The binder covers a surface of a bacterial ATP-grasp domain-containing protein that is built mostly from loops, with contributions from helices, and that mixes charged, aromatic and small residues. The binder itself is a 69-residue minibinder that meets this surface with two helices. All structures and changes in binding described here are computed, not measured.

The target sequence is: MLRPGEDLLQVEERLWLLSAPTGQGTYDFAFDRFFACRRPYVLPESMEVVARVGVWNDYAERYRELAEAGIRLVHTPEQHLQATELPHWYPKLTDLTPRSVWFDERPDAETVERLLGWPVFVKGERQTSRHRKSLSIIEGPEQFRQAMAAYAKDPILHWQRVVCRELRPLRRVEEGAPDRIPSSFEFRTFWWKGQLVGWGPYWWQGTPYTLTPEAQREALGLGREVARRLDVPFLVVDVAQEVSGRWIVIECNDGQESGYAGISPFALWRAILDVERGTGAA

The starting design is: MTIEERIEKNKKILAMLEARLEKLEAQLAEAEANGDPFSRVDYLDDEIDKTADKISVTKSFIKDYKAML

Folding the sequences together gives this model.
């Protein structure tokens, strides 16, 4: 967590220190590209650090190791799970996101049919994007059994819990490649201490799309409510519009692990620092 | 470093990332054509997404530095 009075140099040095002790690469290295920084870097005795190193499968273990080295990640292991893992954030968001169930062991088709019916969206609990249509959009029990057989053989998915979600009719912006999920009218929103610090189209590489002022208020209003409920320091909320015009939460992520989705890192980090200055000035 | 030197450094990084993306896209196309395991395809998809994000970041830095000249 950035503290009042901290400058960009201290933030950058925390990111570099985190990279050096862990051997993990970082997304963002030289904040002095955009911010006035003084060299040489000076580290405070006590600091909280935002870890922009990509996904850690062993976050709790890394959190402890870094804490022993005097480095406090901005998220505790519990906050990390709350921000990233569907089984942890879903109970607080049941009215805002598709009905979801998850299983410790791959379920039979009859259990899924009873709980959700068909069609369903299926994924591994740690599977983030790039879903195969044939393995994720399941129209009935025979296809489900085939998908579970494929998951069981997969070197990565075979150990993950299976998540099944009600399939919602999302507004589309692009059909995508064969056997790929169509691109939805979806936006990534970034929240720091409950304040909006950035947002943009989730499918930033494809056909351009944006929000009318009214739609922006609705989409960002949904993200803000999620940020309030989850109450973690750095949250990413992905929201999408259904064909009906209703906005729903697609996913939550830890801001430490999330890609920028085409927004400016300069703008994001400046917004974060502005929130910290406002907090410190108060 | 000067603003011009920062721009030049980022242009070199961008070229490296664009070459990596092209290689990854070719590997994905080959994996799909060969019917490679889902985990191989998923890995390549993730690496493509990460590389594309770094390209976007680097382009954003170049743009913002040029605006400071």
């Amino acid at each position: 967590m950035l503290r009042p009075g901290e400058d960009l140099l201290q933030v950058e040095e925390r990111l570099w220190l985190l990279s050096a002790p862990t051997g993990q690469g970082t997304y963002d290295f030289a904040f002095d590209r955009f911010f006035a920084c003084r060299r040489p870097y000076v580290l405070p005795e006590s600091m909280e650090v935002v870890a922009r190193v990509g996904v850690w499968n062993d976050y709790a273990e890394r959190y402890r190791e870094l804490a022993e080295a005097g480095i406090r990640l901005v998220h505790t292991p519990e906050q990390h799970l709350q921000a990233t893992e569907l089984p942890h954030w879903y109970p607080k968001l049941t009215d805002l996101t598709p009905r979801s169930v998850w299983f410790d062991e791959r379920p039979d088709a009859e259990t899924v049919e009873r709980l959700l019916g068909w069609p369903v969206f299926v994924k591994g609990e740690r599977q983030t994007s790039r879903h195969r249509k044939s393995l994720s959009i399941i129209e009935g029990p025979e296809q489900f059994r085939q998908a579970m057989a494929a998951y069981a053989k997969d070197p990565i998915l075979h150990w993950q819990r299976v998540v099944c979600r009600e399939l919602r009719p999302l507004r589309r912006v692009e059909e995508g490649a064969p056997d790929r999920i169509p691109s939805s009218f979806e936006f990534r929103t970034f929240w720091w201490k409950g304040q909006l610090v950035g947002w943009g189209p989730y499918w930033w590489q494809g056909t351009p799309y944006t929000l009318t002022p009214e739609a922006q208020r609705e989409a960002l209003g949904l993200g803000r409510e999620v940020a309030r409920r989850l109450d973690v320091p750095f949250l990413v909320v992905d929201v999408a519009q259904e064909v009906s015009g209703r906005w729903i939460v697609i996913e939550c992520n830890d801001g430490q692990e999330s890609g920028y989705a085409g927004i400016s890192p300069f703008a994001l980090w400046r917004a974060i620092l502005d929130v910290e200055r406002g907090t410190g000035a108060a | 470093m000067t603003i011009e030197e920062r721009i030049e450094k980022n242009k070199k990084i961008l070229a490296m990332l664009e070459a990596r993306l092209e290689k990854l896209e070719a590997q994905l196309a080959e994996a799909e054509a060969n019917g490679d395991p889902f985990s191989r395809v998923d890995y390549l998809d993730d690496e493509i997404d990460k590389t594309a994000d770094k390209i976007s970041v680097t382009k954003s830095f170049i743009k913002d530095y040029k605006a400071m000249l």

Each step alters the working design, meaning the best variant so far. Target residues are identified as such throughout, and all others belong to the binder.

The first step, p.Ser60Gly, removes a helix 2 side chain that hydrogen-bonds to target Ser264. Its predicted effect on binding, judged against the starting design, is a reduction. The variant cannot be placed reliably on the target. Glycine lacks the hydroxyl and tends to loosen helices, and either could be responsible.

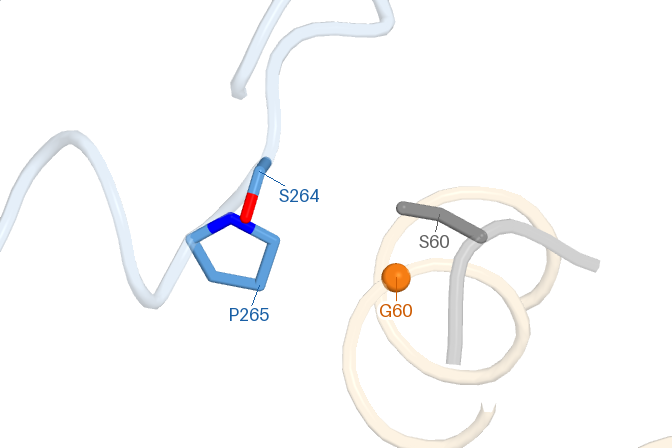
The p.Ser60Gly site, with the old side chain in gray, the new residue in orange and target Ser264 and Pro265 in blue. The close-ups each come from a single predicted structure, whose polar contacts are dashed; the discussion ignores those that don't recur across predictions.

Next, p.Val57Ala + p.Thr58His changes neighbors in helix 2: Val57 rests against target Tyr260 and Pro265, while Thr58 has no consistent partner. Applied to the working design, the pair is predicted to favor binding, and both are kept. Ala57 still touches target Pro265, His58 reaches target Phe29, and Asp42 gains a hydrogen bond to target Gln127. A closer fit or the added ring contact may help, but neither substitution can be credited alone.

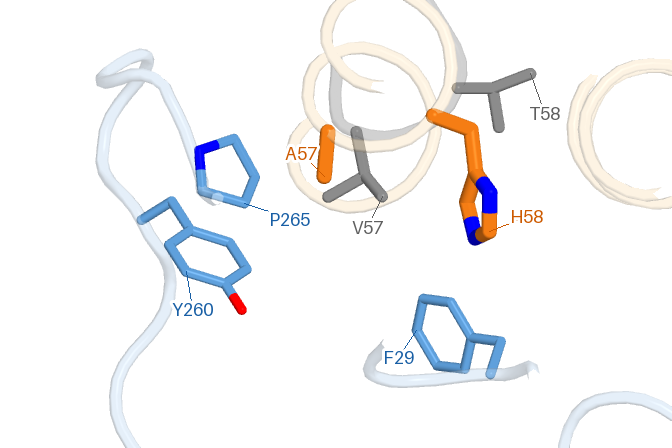
The p.Val57Ala + p.Thr58His sites with target Phe29, Tyr260 and Pro265.

In p.Arg20Asn + p.Val41Asp, the helix 1 arginine has no lasting target contact, and the helix 2 valine only grazes target Arg132 and Arg180. For this pair, the model expects binding to fall. Neither new residue engages the target steadily. The binder shifts, gaining helix 1 contacts but losing those of Pro37, Phe38 and Ser39 with target Pro155, Leu135 and Asp154, respectively. These losses may outweigh the gains.

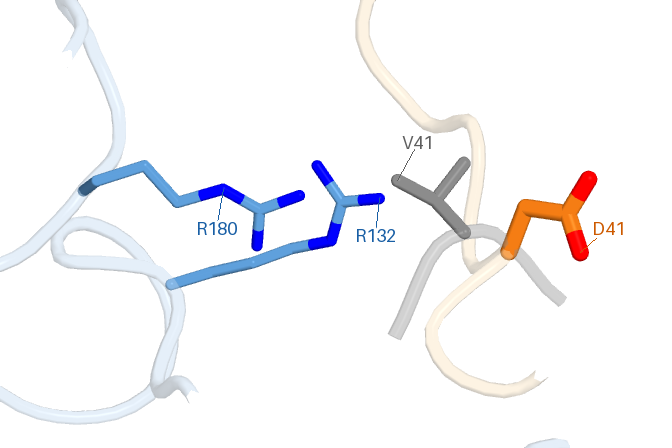
The p.Val41Asp site with target Arg132 and Arg180.

The substitution p.Asp49Lys reverses the charge of a helix 2 residue that forms a salt bridge with target Arg130. With the working design as the baseline, it lowers predicted affinity. Lys49 hydrogen-bonds to target Tyr202 instead, probably a poor exchange for an ion pair on this arginine-rich part of the surface.

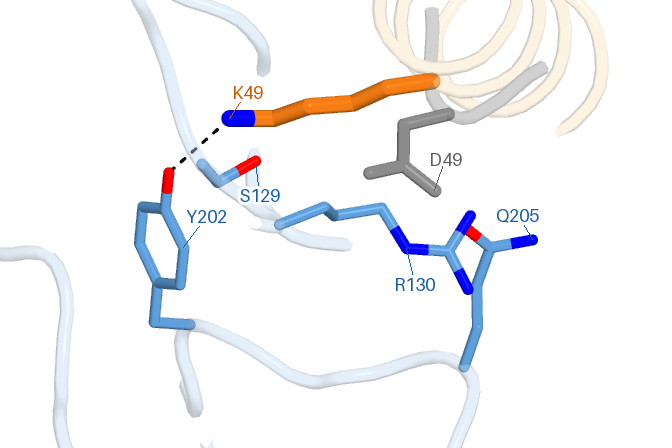
The p.Asp49Lys site with target Ser129, Arg130, Tyr202 and Gln205.

In helix 1, p.Lys9Arg replaces a lysine that only just reaches target Glu12. In essence, it pushes modelled binding upward, and it is carried forward. Arg9 forms a salt bridge with target Glu12 and lies against target Trp16, while Arg6 and Tyr65 also engage that glutamate. The longer reach and flat guanidinium group of arginine plausibly suit a carboxylate beside an aromatic ring.

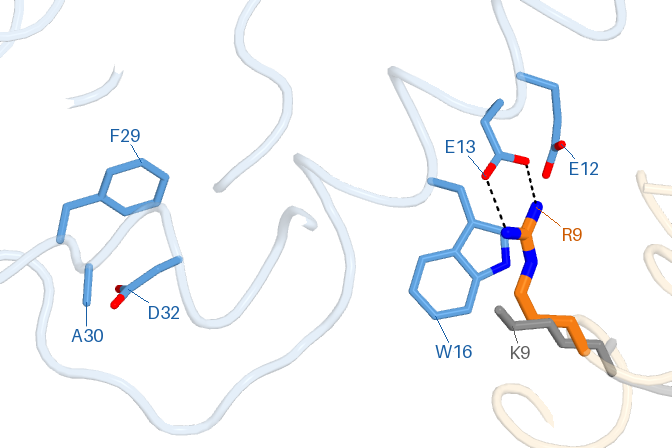
The p.Lys9Arg site with target residues including Glu12, Glu13 and Trp16.

Further along helix 1, p.Glu32Ile removes a glutamate in marginal contact with target Arg132. The computed effect on binding, judged against the working design, is a reduction. Ile32 finds no stable partner, and Asp42 pairs with target Arg180 but also approaches the like-charged target Asp154. A poorer overall charge match is a possible cause.

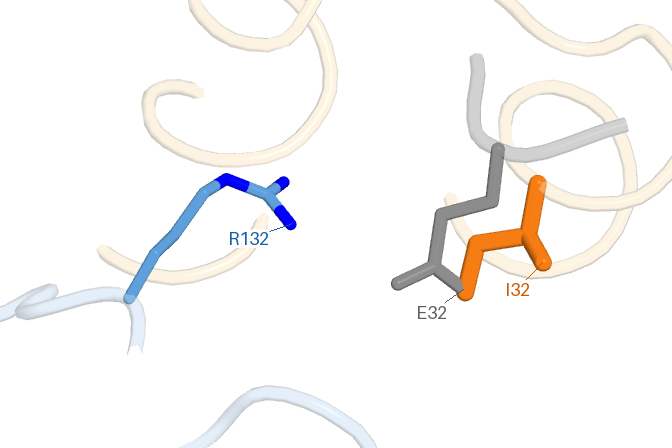
The p.Glu32Ile site with target Arg132.

The step p.Asp53His alters a helix 2 aspartate that sits against target Gly259 and Tyr260 and hydrogen-bonds to the backbone of target Tyr260 and Ala261. Applied to the working design, it is predicted to disfavor binding strongly. His53 touches target Trp204 and Gly259 without those hydrogen bonds, and although contacts form elsewhere, the bridge from Arg9 to target Glu12 is among those lost. A compact carboxylate probably fits this loop's backbone in a way that imidazole cannot.

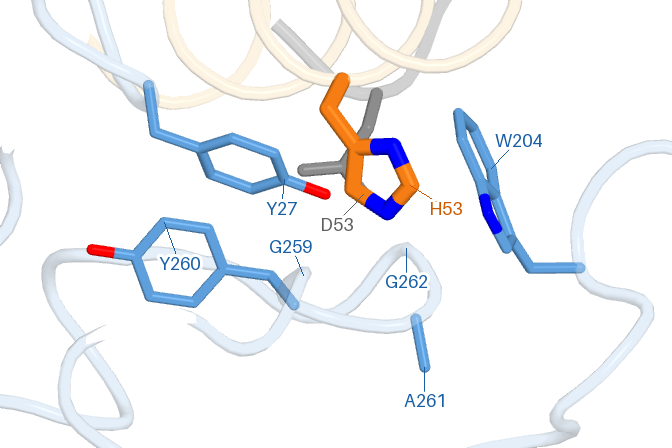
The p.Asp53His site with target Tyr27, Trp204 and Gly259 to Gly262.

With p.Phe61Ile, a branched aliphatic side chain replaces a helix 2 ring lying on target Pro265 and Phe266. The model expects binding to rise, and the substitution joins the working design. Ile61 has the same partners, so the contacts alone do not explain the gain; its shape may fit this hydrophobic patch better.

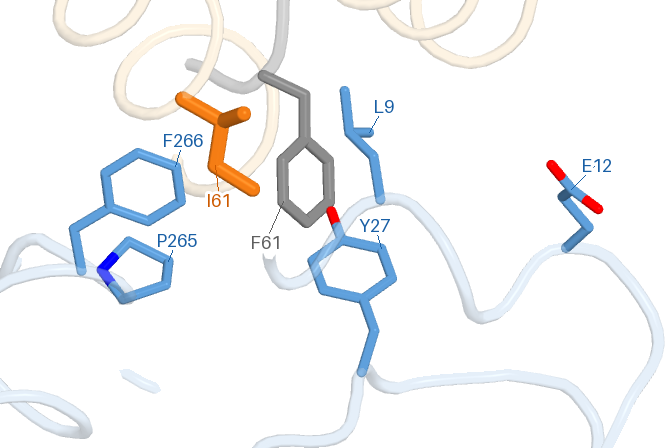
The p.Phe61Ile site with target residues including Pro265 and Phe266.

The pair p.Phe38Trp + p.Asp49Ser also falls in helix 2. Phe38 nestles among target Arg132, Leu135, Ala150, Asp154 and Leu157, with a backbone hydrogen bond to that aspartate, while Asp49 pairs with target Arg130. Relative to the working design, the combination lowers predicted affinity. In a shifted pose, Trp38 loses the hydrogen bond and the contact with target Ala150, and Ser49 scarcely reaches target Arg130. Excess bulk, lost charge or both could be responsible, despite new polar contacts elsewhere.

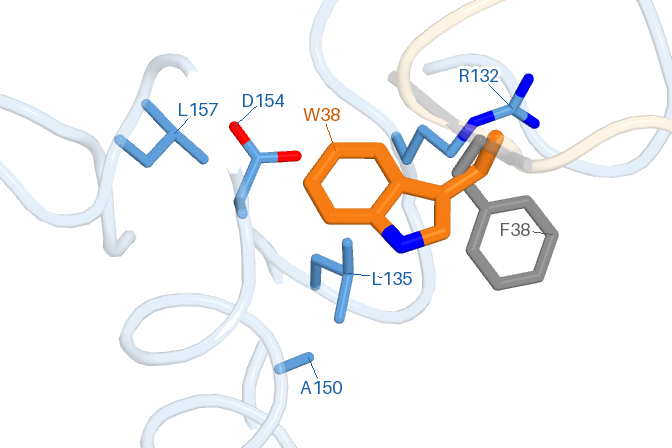
The p.Phe38Trp site, with the old binder laid onto the new pose, and target Arg132, Leu135, Ala150, Asp154 and Leu157.

The substitution p.Asp64Glu lengthens a helix 2 side chain that hydrogen-bonds to target Ser264 and touches target Phe266. It moves predicted binding essentially nowhere, so Asp64 stays. Glu64 keeps only the ring contact; as the pose shifts, Ser60 bonds to target Ser264 and Phe38 loses its backbone bond to target Asp154. The changes may roughly cancel.

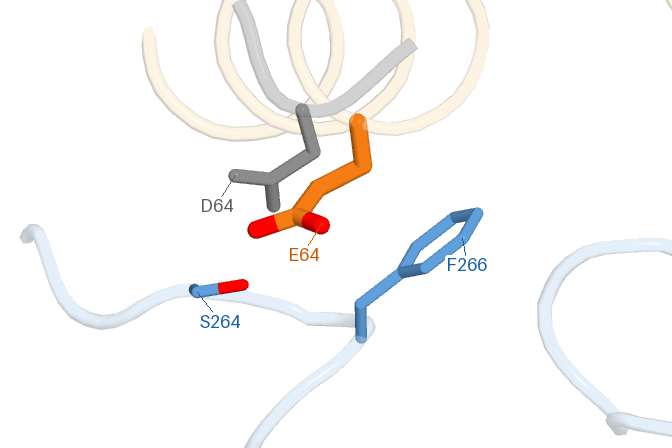
The p.Asp64Glu site with target Ser264 and Phe266.

Early in helix 1, p.Arg6Ile replaces an arginine that now leans on target Leu9. Its predicted effect on binding, against the working design, is a large reduction. Ile6 touches target Arg33 instead, and Asp46 gains a hydrogen bond to target Ser129. These contacts hardly explain so large a drop, though losing a positive charge near acidic target residues such as Glu12 may contribute.

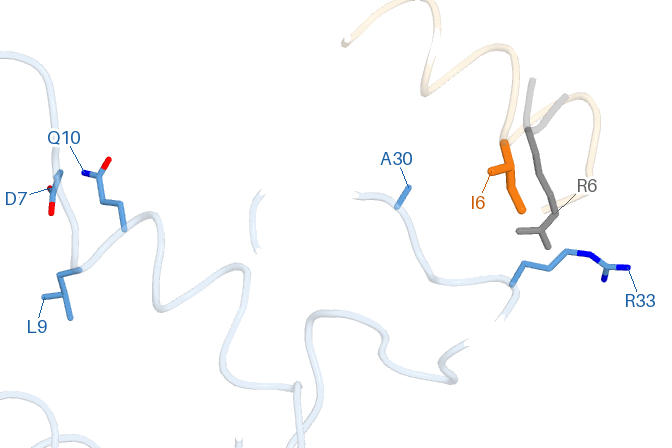
The p.Arg6Ile site with target Asp7, Leu9, Gln10, Ala30 and Arg33.

The step p.Arg6Val exchanges the same arginine, in contact with target Leu9, for a smaller branched residue. Applied to the working design, it strongly disfavors modelled binding. Val6 makes no persistent target contact. Valine and isoleucine are both uncharged and less suited to helices than arginine, so charge, reach or helix stability could underlie both results.

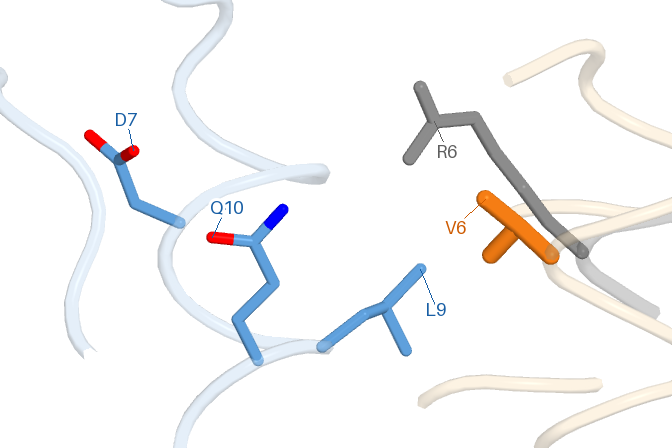
The p.Arg6Val site with target Asp7, Leu9 and Gln10.

In helix 2, p.Val41Leu extends the valine that brushes target Arg132 and Arg180. Here the model expects binding to rise, and the substitution is retained. Leu41 settles against target Arg132, which gains salt bridges from Glu32 and Asp45. Asp46 also hydrogen-bonds to target Thr128, while Ala57 leaves target Pro265. Leucine may hold the arginine's aliphatic stem where the surrounding acids can reach its charged tip.

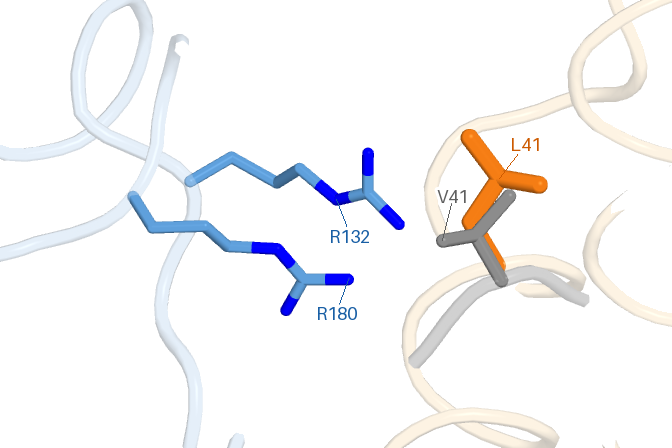
The p.Val41Leu site with target Arg132 and Arg180.

The pair p.Asp53Leu + p.Tyr65Val replaces the aspartate bonded to the backbone of target Tyr260 and Ala261, along with a helix 2 tyrosine resting on target Phe266. With the working design as the baseline, it sharply lowers predicted affinity. No dependable bound arrangement emerges, so new contacts cannot be assigned. Leucine's side chain cannot hydrogen-bond, which would fit the histidine result at position 53, but the loss of Tyr65 may also matter.

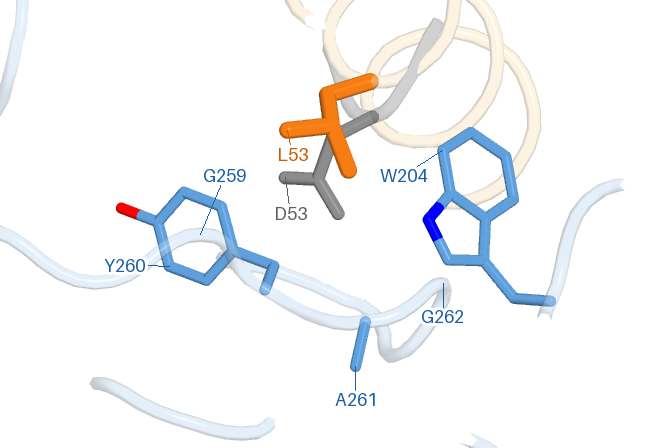
The p.Asp53Leu site with target Trp204 and Gly259 to Gly262.

The best design of the series carries p.Lys9Arg + p.Val41Leu + p.Val57Ala + p.Thr58His + p.Phe61Ile. It is predicted to bind far better than the starting design, and its interface is modelled with confidence.

Its sequence is: MTIEERIERNKKILAMLEARLEKLEAQLAEAEANGDPFSRLDYLDDEIDKTADKISAHKSIIKDYKAML

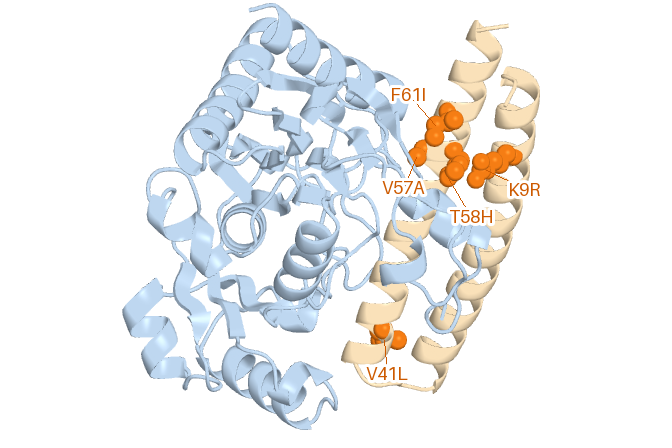
The whole final complex, with the target in pale blue, the binder in pale orange and side chains that differ from the start as orange spheres.

Against this target, the predictions favor an interface carried mainly by helix 2. At its start, Phe38 meets target Leu135 and Ala150, and Ser39 bonds to target Asp154. Leucine at 41 and acids at 32 and 45 complement target Arg132, with Asp45 also reaching target Arg180. Aspartate remains preferred at 49, although its salt bridge is not seen in the final model. In the middle, the small Ala52 and Ser56 lie against target Trp204, and Asp53 bonds to the backbone of target Tyr260 and Ala261. Alanine at 57 and histidine at 58 are favored as a pair. At the far end, Ile61, Asp64, Tyr65 and Met68 gather around target Phe266, with glutamate tolerated at 64. On helix 1, arginine is favored at both 6 and 9, near target Glu12.

The predictions argue most strongly against branched hydrophobic residues at 6 and against giving up the aspartate at 53. They also disfavor lysine at 49, isoleucine at 32 and glycine at 60, while aspartate at 41 and tryptophan at 38 are suspect only as parts of paired substitutions.